Biochemist: How does an antibody grip a surface of prolines, glycines and threonines, with little bulk to enclose and polar groups to satisfy? Our target is the Dr hemagglutinin structural subunit of Escherichia coli.

Target: GFTPSGTTGTTKLTVTEECQVRVGDLTVAKTRGQLTDAAPIGPVTVQALGCDARQVALKADTDNFEQGKFFLISDNNRDKLYVNIRPTDNSAWTTDNGVFYKNDVGSWGGIIGIYVDGQQTNTPPGNYTLTLTGGYWAK

Starting Fv: VH: QVQLVQSGAEVKKPGASVKVSCKASGYTNEFIQIHWVRQAPGQGLEWMGYIFIQVGFTKYNEKFKGKATMTSDTSASTAYMELSSLRSDDTAVYYCARGSEDNHALEYWGQGTTVTVSS VL: DIVMTQSPSTLSASVGDRVTITCKASQSVSKYLAWYQQKPGKAPKLLISDASSLQSGVPSRFSGSGSGTEFTLTISSLQPDDFATYFCQQNKDYPYTFGQGTKLEIK

The predicted pose of the binder on its target:
């Protein structure tokens, strides 16, 4: 039989997801008069690594999506600037309940454009924020 | 109106490097994507990739990774392409071109920069 | 890579002729096909985007059609200014690719 007569060794392994989607920060300034329908706010960089079998996705914070619409929210949480989110290339994407995902699988790197949705030149001055978290879409 | 003005012609020896510039002016927003297109003498057009000037994001045709390096200077609205370890088959006209805001059809073209590599 | 094949490679035509240039893709590019005109020593000029959308300032005698894998550029009545080389380009999938070109010559 076995008689213990020594020390114990431990093996540890950390296992992580291969698919990593990074979303770049963007800080821009616009005057109220620039907030016309479809006006570009700015380009958001997206880089997916190890996502060859995954649908790349961006998820808006719950504070940035409501009733089918994306928006930037003011620091005091009172004012909204509604926006559309689109790739700047010809790739096909779908929006589902605050998640914006690429229709085809595969690692993708590119620019997601943020555009004013509707004439909003009356937007109160202030700081407005949209938070997008990178991930992948699973059916 | 949108204009793209490129740096002048270059004559280089094999093994050297060259940096071509493309200055964009006359646009109405920050969404400036500059594509680079190569045309060897008597040949067709090859898409090399693009750069988004404002954020420095690049997309390369895999064929030109390691040969071409694209950079930008946002304050000067200028894109650059550096070709390294030049060979005689790098002899070509190199064009910069700007895609439209919502797609990558190349609406505006620079005048082209001829790069000649000879011993 | 998506291979774009133009036909014919060279086309001889007379002023006033109707000419047609064909571009075939090795897989579907949907509508994401552009046509360019290039004259010797000059940069290419965009004629048509999204298969059929005529660019501002381009004469109405130019038209484009097609979707998926087969596309056509038509010049309804050829003018002296139209003798040039024509390229198609797909911009649906990376890397973007051009056809080999069609040289339109006077005859």

Structural biologist: All structures and outcomes here are computed predictions, not assay measurements. Numbering is sequential along each chain. Binder residues are labelled heavy or light; the rest are the target's. Each variant is compared with the template, the best design so far.

Biochemist: Is heavy Phe57→Tyr/Asn103→Thr an upgrade?

Structural biologist: No, a predicted downgrade. Heavy Tyr57 still covers Thr45, Gly109, Gly110 and Ile111, adding hydrogen bonds to Gln47 and both glycine backbones. Heavy Thr103 gains a backbone bond to Asn90. Perhaps these bonds don't repay the cost of displacing water.

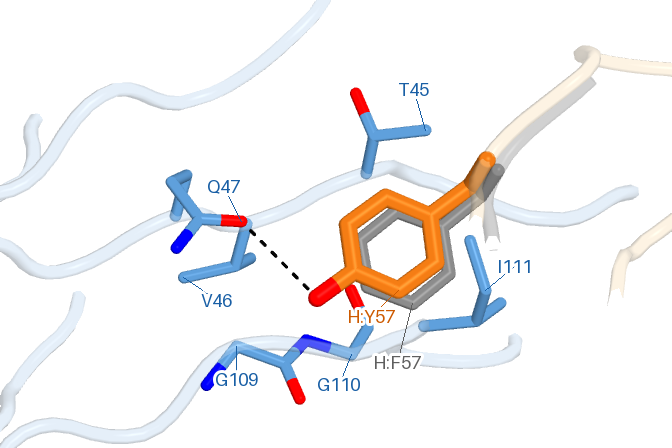
Heavy Phe57→Tyr beside Thr45, Gln47 and Ile111, with the old side chain gray, the new orange and target residues blue. Throughout, dashed lines are the polar contacts of just the one model drawn; the text goes by what most predictions agree on, which may be fewer bonds.

Biochemist: Would binding be better or worse after heavy Phe52→Leu/light Tyr32→His?

Structural biologist: Better, by prediction, so this becomes the template. Heavy Leu52 keeps Pro43 and Ile111 but releases Thr88, whose backbone now bonds to heavy Asn103. Light His32 adds a hydrogen bond to the existing Asn90 contact. Either substitution could be responsible.

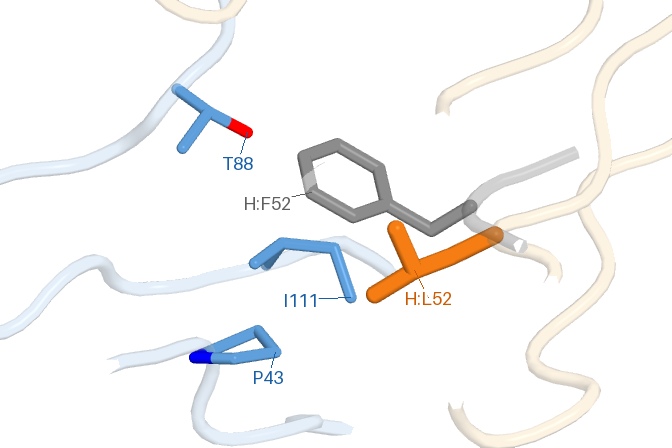
Heavy Phe52→Leu beside Pro43, Thr88 and Ile111.

Biochemist: Does heavy Phe31→Met/Phe57→Tyr affect binding at all?

Structural biologist: Yes, it greatly weakens predicted binding. Heavy Phe31 normally spans Pro40, Gly42, Pro43, Gly113 and Tyr115. The variant can't be placed reliably, so its contacts are unknown.

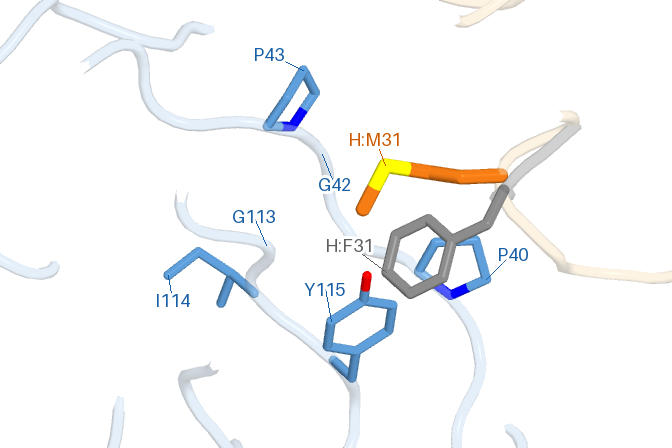
Heavy Phe31→Met near Pro43 and Tyr115, with the old binder overlaid on the new pose.

Biochemist: Is heavy Phe31→Met/Phe57→Tyr/Glu101→Asp an upgrade?

Structural biologist: More of a predicted sidegrade, so the template stays. Heavy Met31 loses Gly113 and Tyr115, but heavy Asp101 hydrogen-bonds to Arg86 and Tyr115, which the glutamate only grazes. That shorter acid is the sole difference from the previous variant, so it apparently compensates.

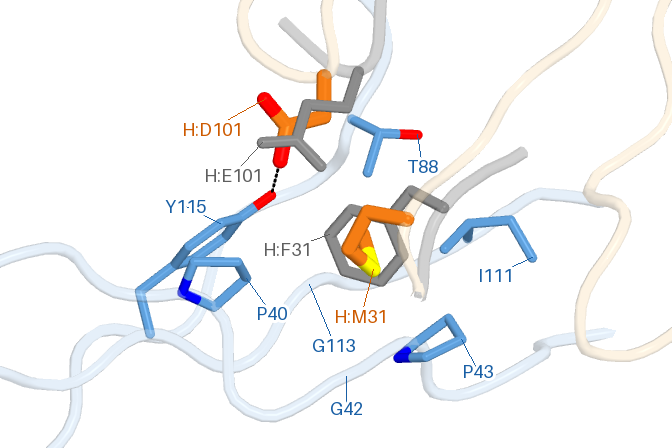
Heavy Phe31→Met/Glu101→Asp with Pro43, Thr88 and Tyr115.

Biochemist: Better or worse with heavy Tyr50→Lys/heavy Asn103→Ser/light Tyr94→Arg?

Structural biologist: Far worse in the prediction, with no dependable pose. The template's light Tyr94 hydrogen-bonds to Asp89, and heavy Tyr50 skims Gly110 and Ile111. Flexible cations may replace those rings poorly.

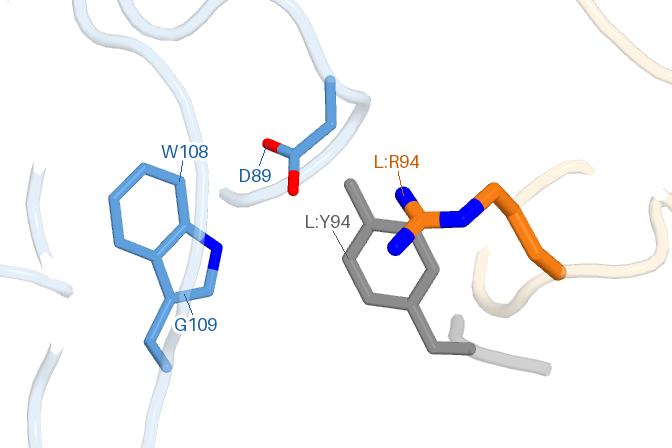
Light Tyr94→Arg with Asp89, Trp108 and Gly109.

Biochemist: Does heavy Val55→Tyr/heavy His104→Asn/light His32→Glu change anything?

Structural biologist: Yes, modelled binding weakens sharply, leaving the placement uncertain. The original residues meet Thr45, Asp89 and Asn90, respectively. A glutamate near Asp89 might be repelled.

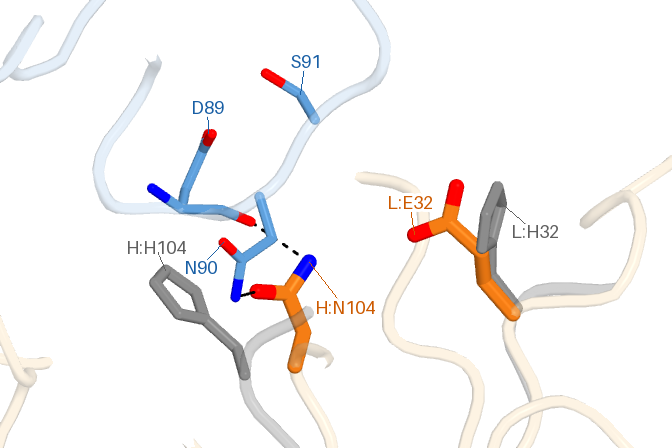
Heavy His104→Asn/light His32→Glu near Asp89 and Asn90, with the old binder overlaid on the new pose.

Biochemist: Is heavy Tyr50→Leu/Asp102→Gln an upgrade?

Structural biologist: No, a large predicted downgrade, without a trustworthy structure. Neutral glutamine cannot keep heavy Asp102's salt bridge to Arg86, though losing the heavy Tyr50 ring may also matter.

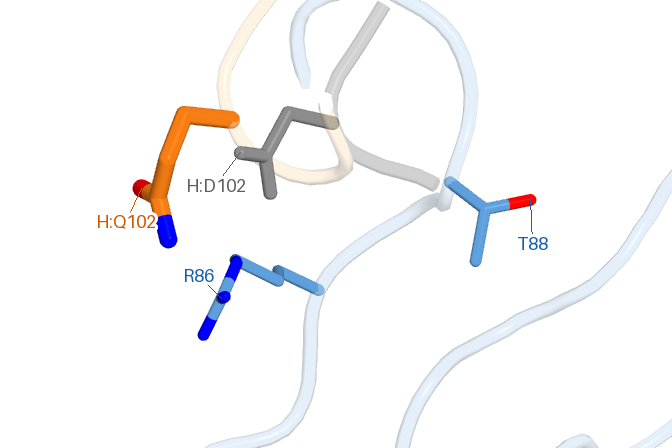
Heavy Asp102→Gln with Arg86 and Thr88.

Biochemist: Would heavy Phe31→His/Gln33→Thr bind better or worse?

Structural biologist: Worse, as modelled. Heavy His31 bonds to Ile41's backbone but loses Pro40, Gly113 and Tyr115, suggesting a polar ring covers this patch poorly. Heavy Thr33 drops a faint Thr88 contact, and heavy Glu30 loses its salt bridge to Lys30.

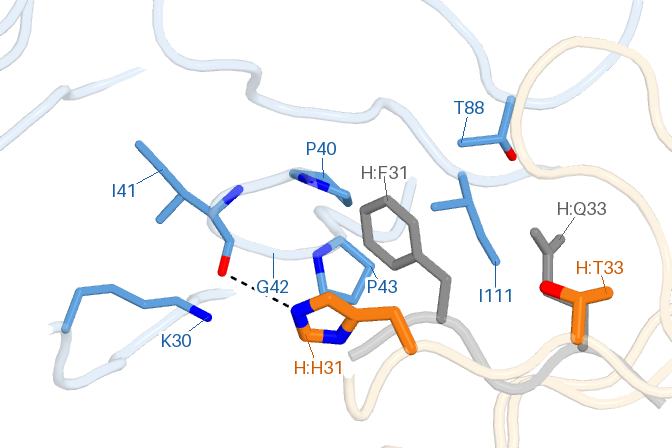
Heavy Phe31→His/Gln33→Thr with Ile41, Pro43 and Thr88.

Biochemist: Does heavy Phe31→Leu/Phe57→Tyr/Asn103→Thr do anything?

Structural biologist: Yes, expected binding falls steeply, and the contacts can't be trusted. Altering both broadly contacting phenylalanines, plus the residue bonded to Thr88 and Asn90, may disturb too much at once.

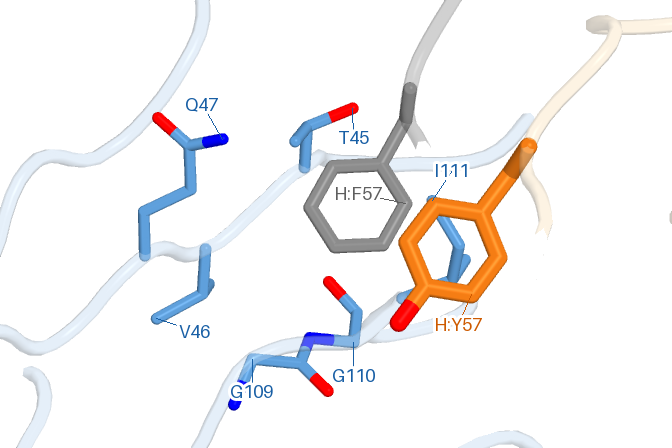
Heavy Phe57→Tyr with Thr45, Gly110 and Ile111.

Biochemist: Is heavy Phe31→Trp/Phe57→Leu an upgrade?

Structural biologist: No, a severe computed downgrade, with no settled binding mode. Tryptophan may crowd the Pro43 patch, while leucine lacks a flat face to lay over Gly109 and Gly110.

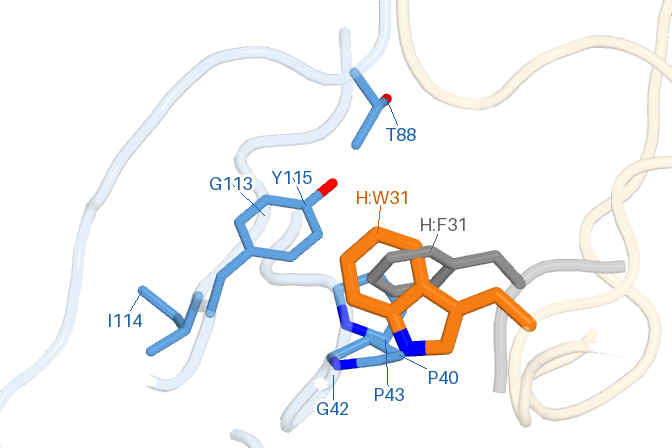
Heavy Phe31→Trp with Pro40, Pro43 and Tyr115.

Biochemist: Better or worse after heavy Phe31→Leu/Ile32→Asp/Phe57→Tyr?

Structural biologist: Predicted to be worse. Heavy Leu31 retains only Pro43 and Tyr115, and heavy position 32 makes no lasting contact either way. Heavy Tyr57 bonds to the glycine backbones again, apparently without offsetting the lost packing.

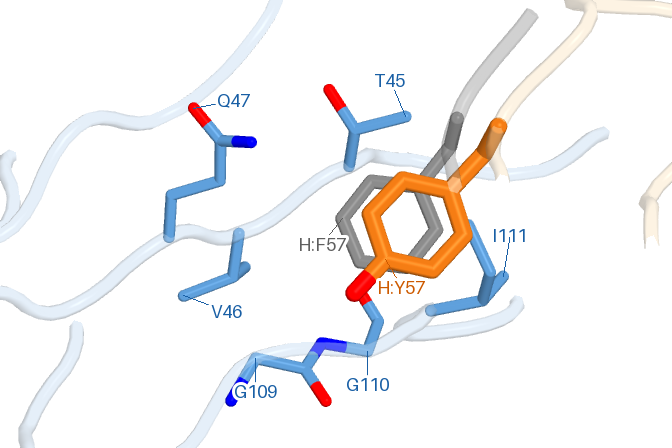
Heavy Phe57→Tyr beside Gly109, Gly110 and Ile111.

Biochemist: Does heavy Glu30→Tyr/Phe57→Ser matter for binding?

Structural biologist: Yes, it is predicted to weaken it drastically. The pose is unresolved, but the acid facing Lys30 and the ring covering Thr45 and Ile111 are both gone, plausibly removing important anchors.

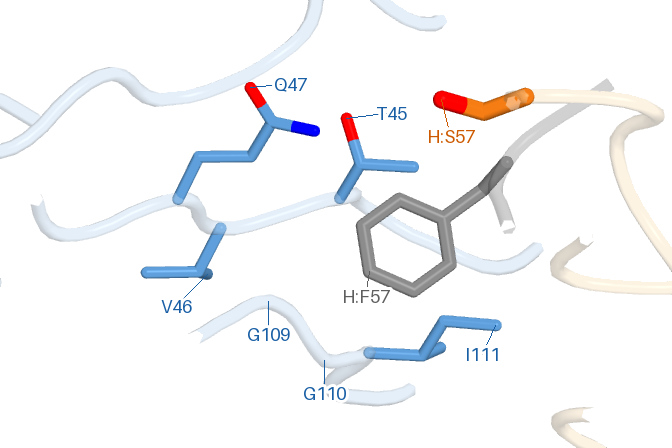
Heavy Phe57→Ser with Thr45, Gln47 and Ile111.

Biochemist: Is heavy Glu101→Gln/Asn103→Glu an upgrade?

Structural biologist: No, a modelled downgrade. Heavy Gln101 merely brushes Pro40, and heavy Glu103 loses the backbone bonds to Thr88 and Asn90. The salt bridge from heavy Asp102 to Arg86 also goes. Moving the charge may unsettle this loop, despite new bonds elsewhere.

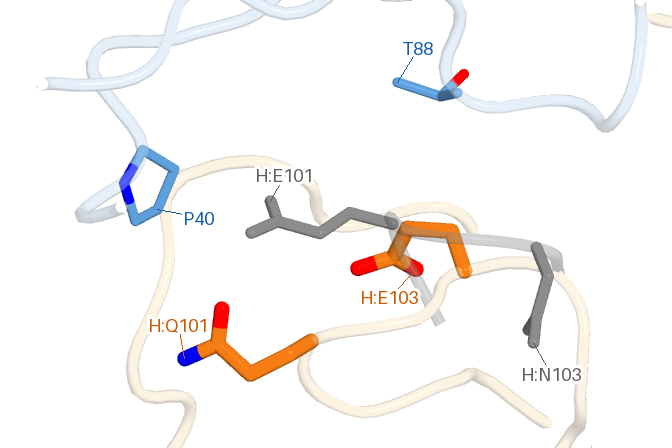
Heavy Glu101→Gln/Asn103→Glu near Pro40 and Thr88, with the old binder overlaid on the new pose.

Biochemist: Would heavy Phe31→Leu/Asp102→Ile bind better or worse?

Structural biologist: Far worse, by prediction, and too uncertain to position. Less coverage around Pro43 and loss of the charge facing Arg86 could both contribute.

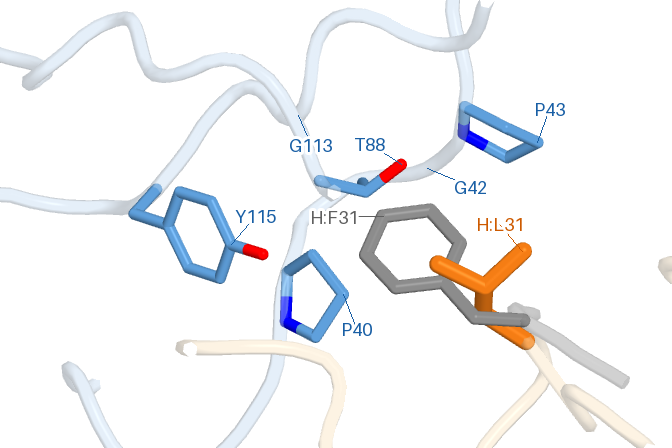
Heavy Phe31→Leu with Pro40, Pro43 and Tyr115.

Biochemist: Does heavy Gly99→Gln/Glu101→Asp/Asn103→Thr affect binding?

Structural biologist: Yes, it strengthens predicted binding and becomes the template. Heavy Gln99 hydrogen-bonds to Thr88's backbone, where glycine has no stable contact, and heavy Gln33 also bonds to Thr88. Heavy Asp101's backbone engages Arg86. These gains seemingly outweigh losing heavy position 103's bonds and the salt bridges to Lys30 and Arg86.

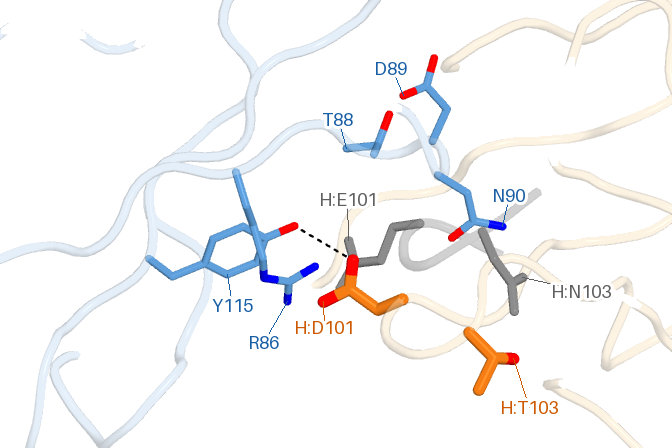
Heavy Glu101→Asp/Asn103→Thr with Arg86, Thr88 and Asn90.

Biochemist: Is heavy Val55→Ile/Phe57→Tyr/Asp102→Glu an upgrade?

Structural biologist: No, an expected downgrade. Heavy Ile55 keeps Pro43 but loses Thr45, while heavy Tyr57 trades Gly109 contact for a bond to Gly110's backbone. Heavy position 102 stays disengaged. Poorer fit along these strands may be the cost.

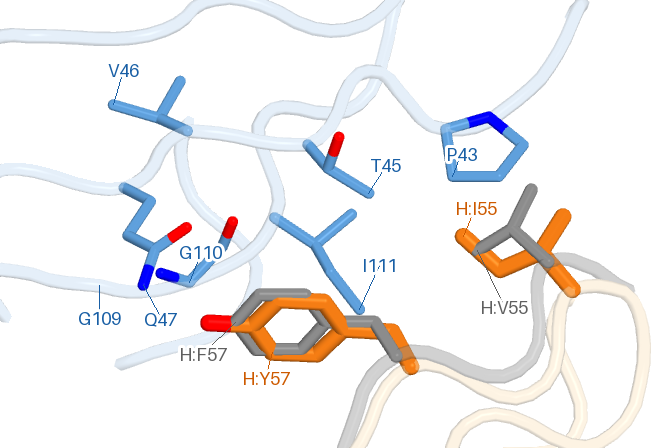
Heavy Val55→Ile/Phe57→Tyr with Pro43, Thr45 and Gly110.

Biochemist: Better or worse with heavy Gln54→Tyr/Phe57→Tyr?

Structural biologist: Worse, as computed. Heavy Tyr54, like the glutamine, finds no steady partner. Heavy Tyr57 again bonds to Gly110 and loses Gly109, while heavy Leu52 leaves Ile111 and heavy Val55 leaves Pro43, suggesting that neighbouring packing loosens.

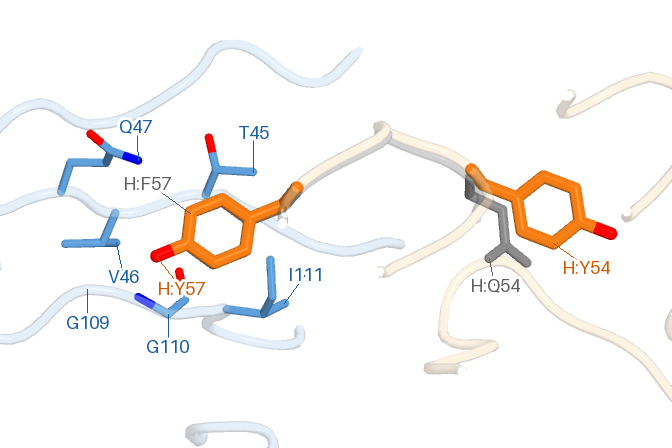
Heavy Gln54→Tyr/Phe57→Tyr with Thr45, Gln47 and Gly110.

Biochemist: Does heavy Phe31→Met/Gln54→Tyr do anything to binding?

Structural biologist: Yes, it strengthens modelled binding, and both substitutions are kept. Heavy Tyr54 now rests against Val28 and Pro43. Heavy Met31 holds Gly42, Pro43 and Gly113 while giving up Pro40, Thr88 and Tyr115, and heavy Glu30 regains its Lys30 salt bridge. Flexible methionine may let the tyrosine settle, but neither substitution is tested alone.

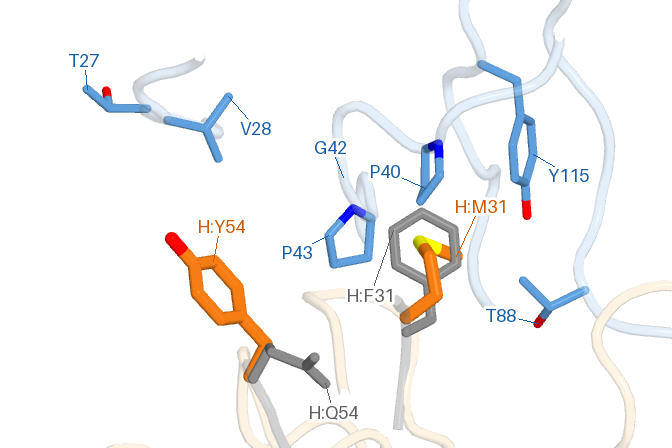
Heavy Phe31→Met/Gln54→Tyr with Val28, Gly42 and Pro43.

Biochemist: Which design ranks highest overall?

Structural biologist: That last variant, predicted to bind far better than the start. It carries heavy Phe31→Met/Phe52→Leu/Gln54→Tyr/Gly99→Gln/Glu101→Asp/Asn103→Thr and light Tyr32→His.

Final Fv: VH: QVQLVQSGAEVKKPGASVKVSCKASGYTNEMIQIHWVRQAPGQGLEWMGYILIYVGFTKYNEKFKGKATMTSDTSASTAYMELSSLRSDDTAVYYCARQSDDTHALEYWGQGTTVTVSS VL: DIVMTQSPSTLSASVGDRVTITCKASQSVSKHLAWYQQKPGKAPKLLISDASSLQSGVPSRFSGSGSGTEFTLTISSLQPDDFATYFCQQNKDYPYTFGQGTKLEIK

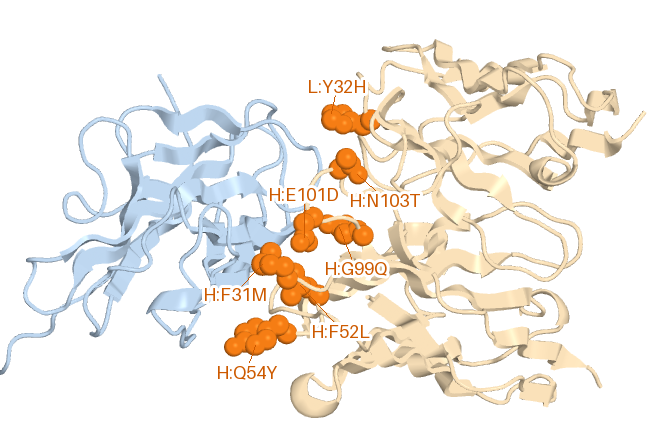
The final complex, with the target pale blue, the binder pale orange and side chains differing from the start as orange spheres.

Biochemist: So what does this target want from a binder?

Structural biologist: The predictions favor largely nonpolar coverage around Pro43, Thr45 and Ile111, from heavy Leu52, Val55 and Phe57, with heavy Met31 and Tyr54 as a pair. From Arg86 to Asn90, they favor hydrogen-bonding partners: heavy Gln33, Gln99, Asp101 and His104, and light His32, Asn91 and Tyr94. Heavy Glu30 supplies an acid for Lys30, and heavy Lys59 a donor for Gly109's backbone.

They discourage replacing heavy Phe57, even with tyrosine and its extra hydrogen bonds, and putting leucine, histidine or tryptophan at heavy position 31. Variants that remove heavy Tyr50, or put glutamate at heavy 103 or light 32, also fare poorly. These substitutions all come in combinations, so each warning is an inference, and a side chain's value can depend on its neighbours.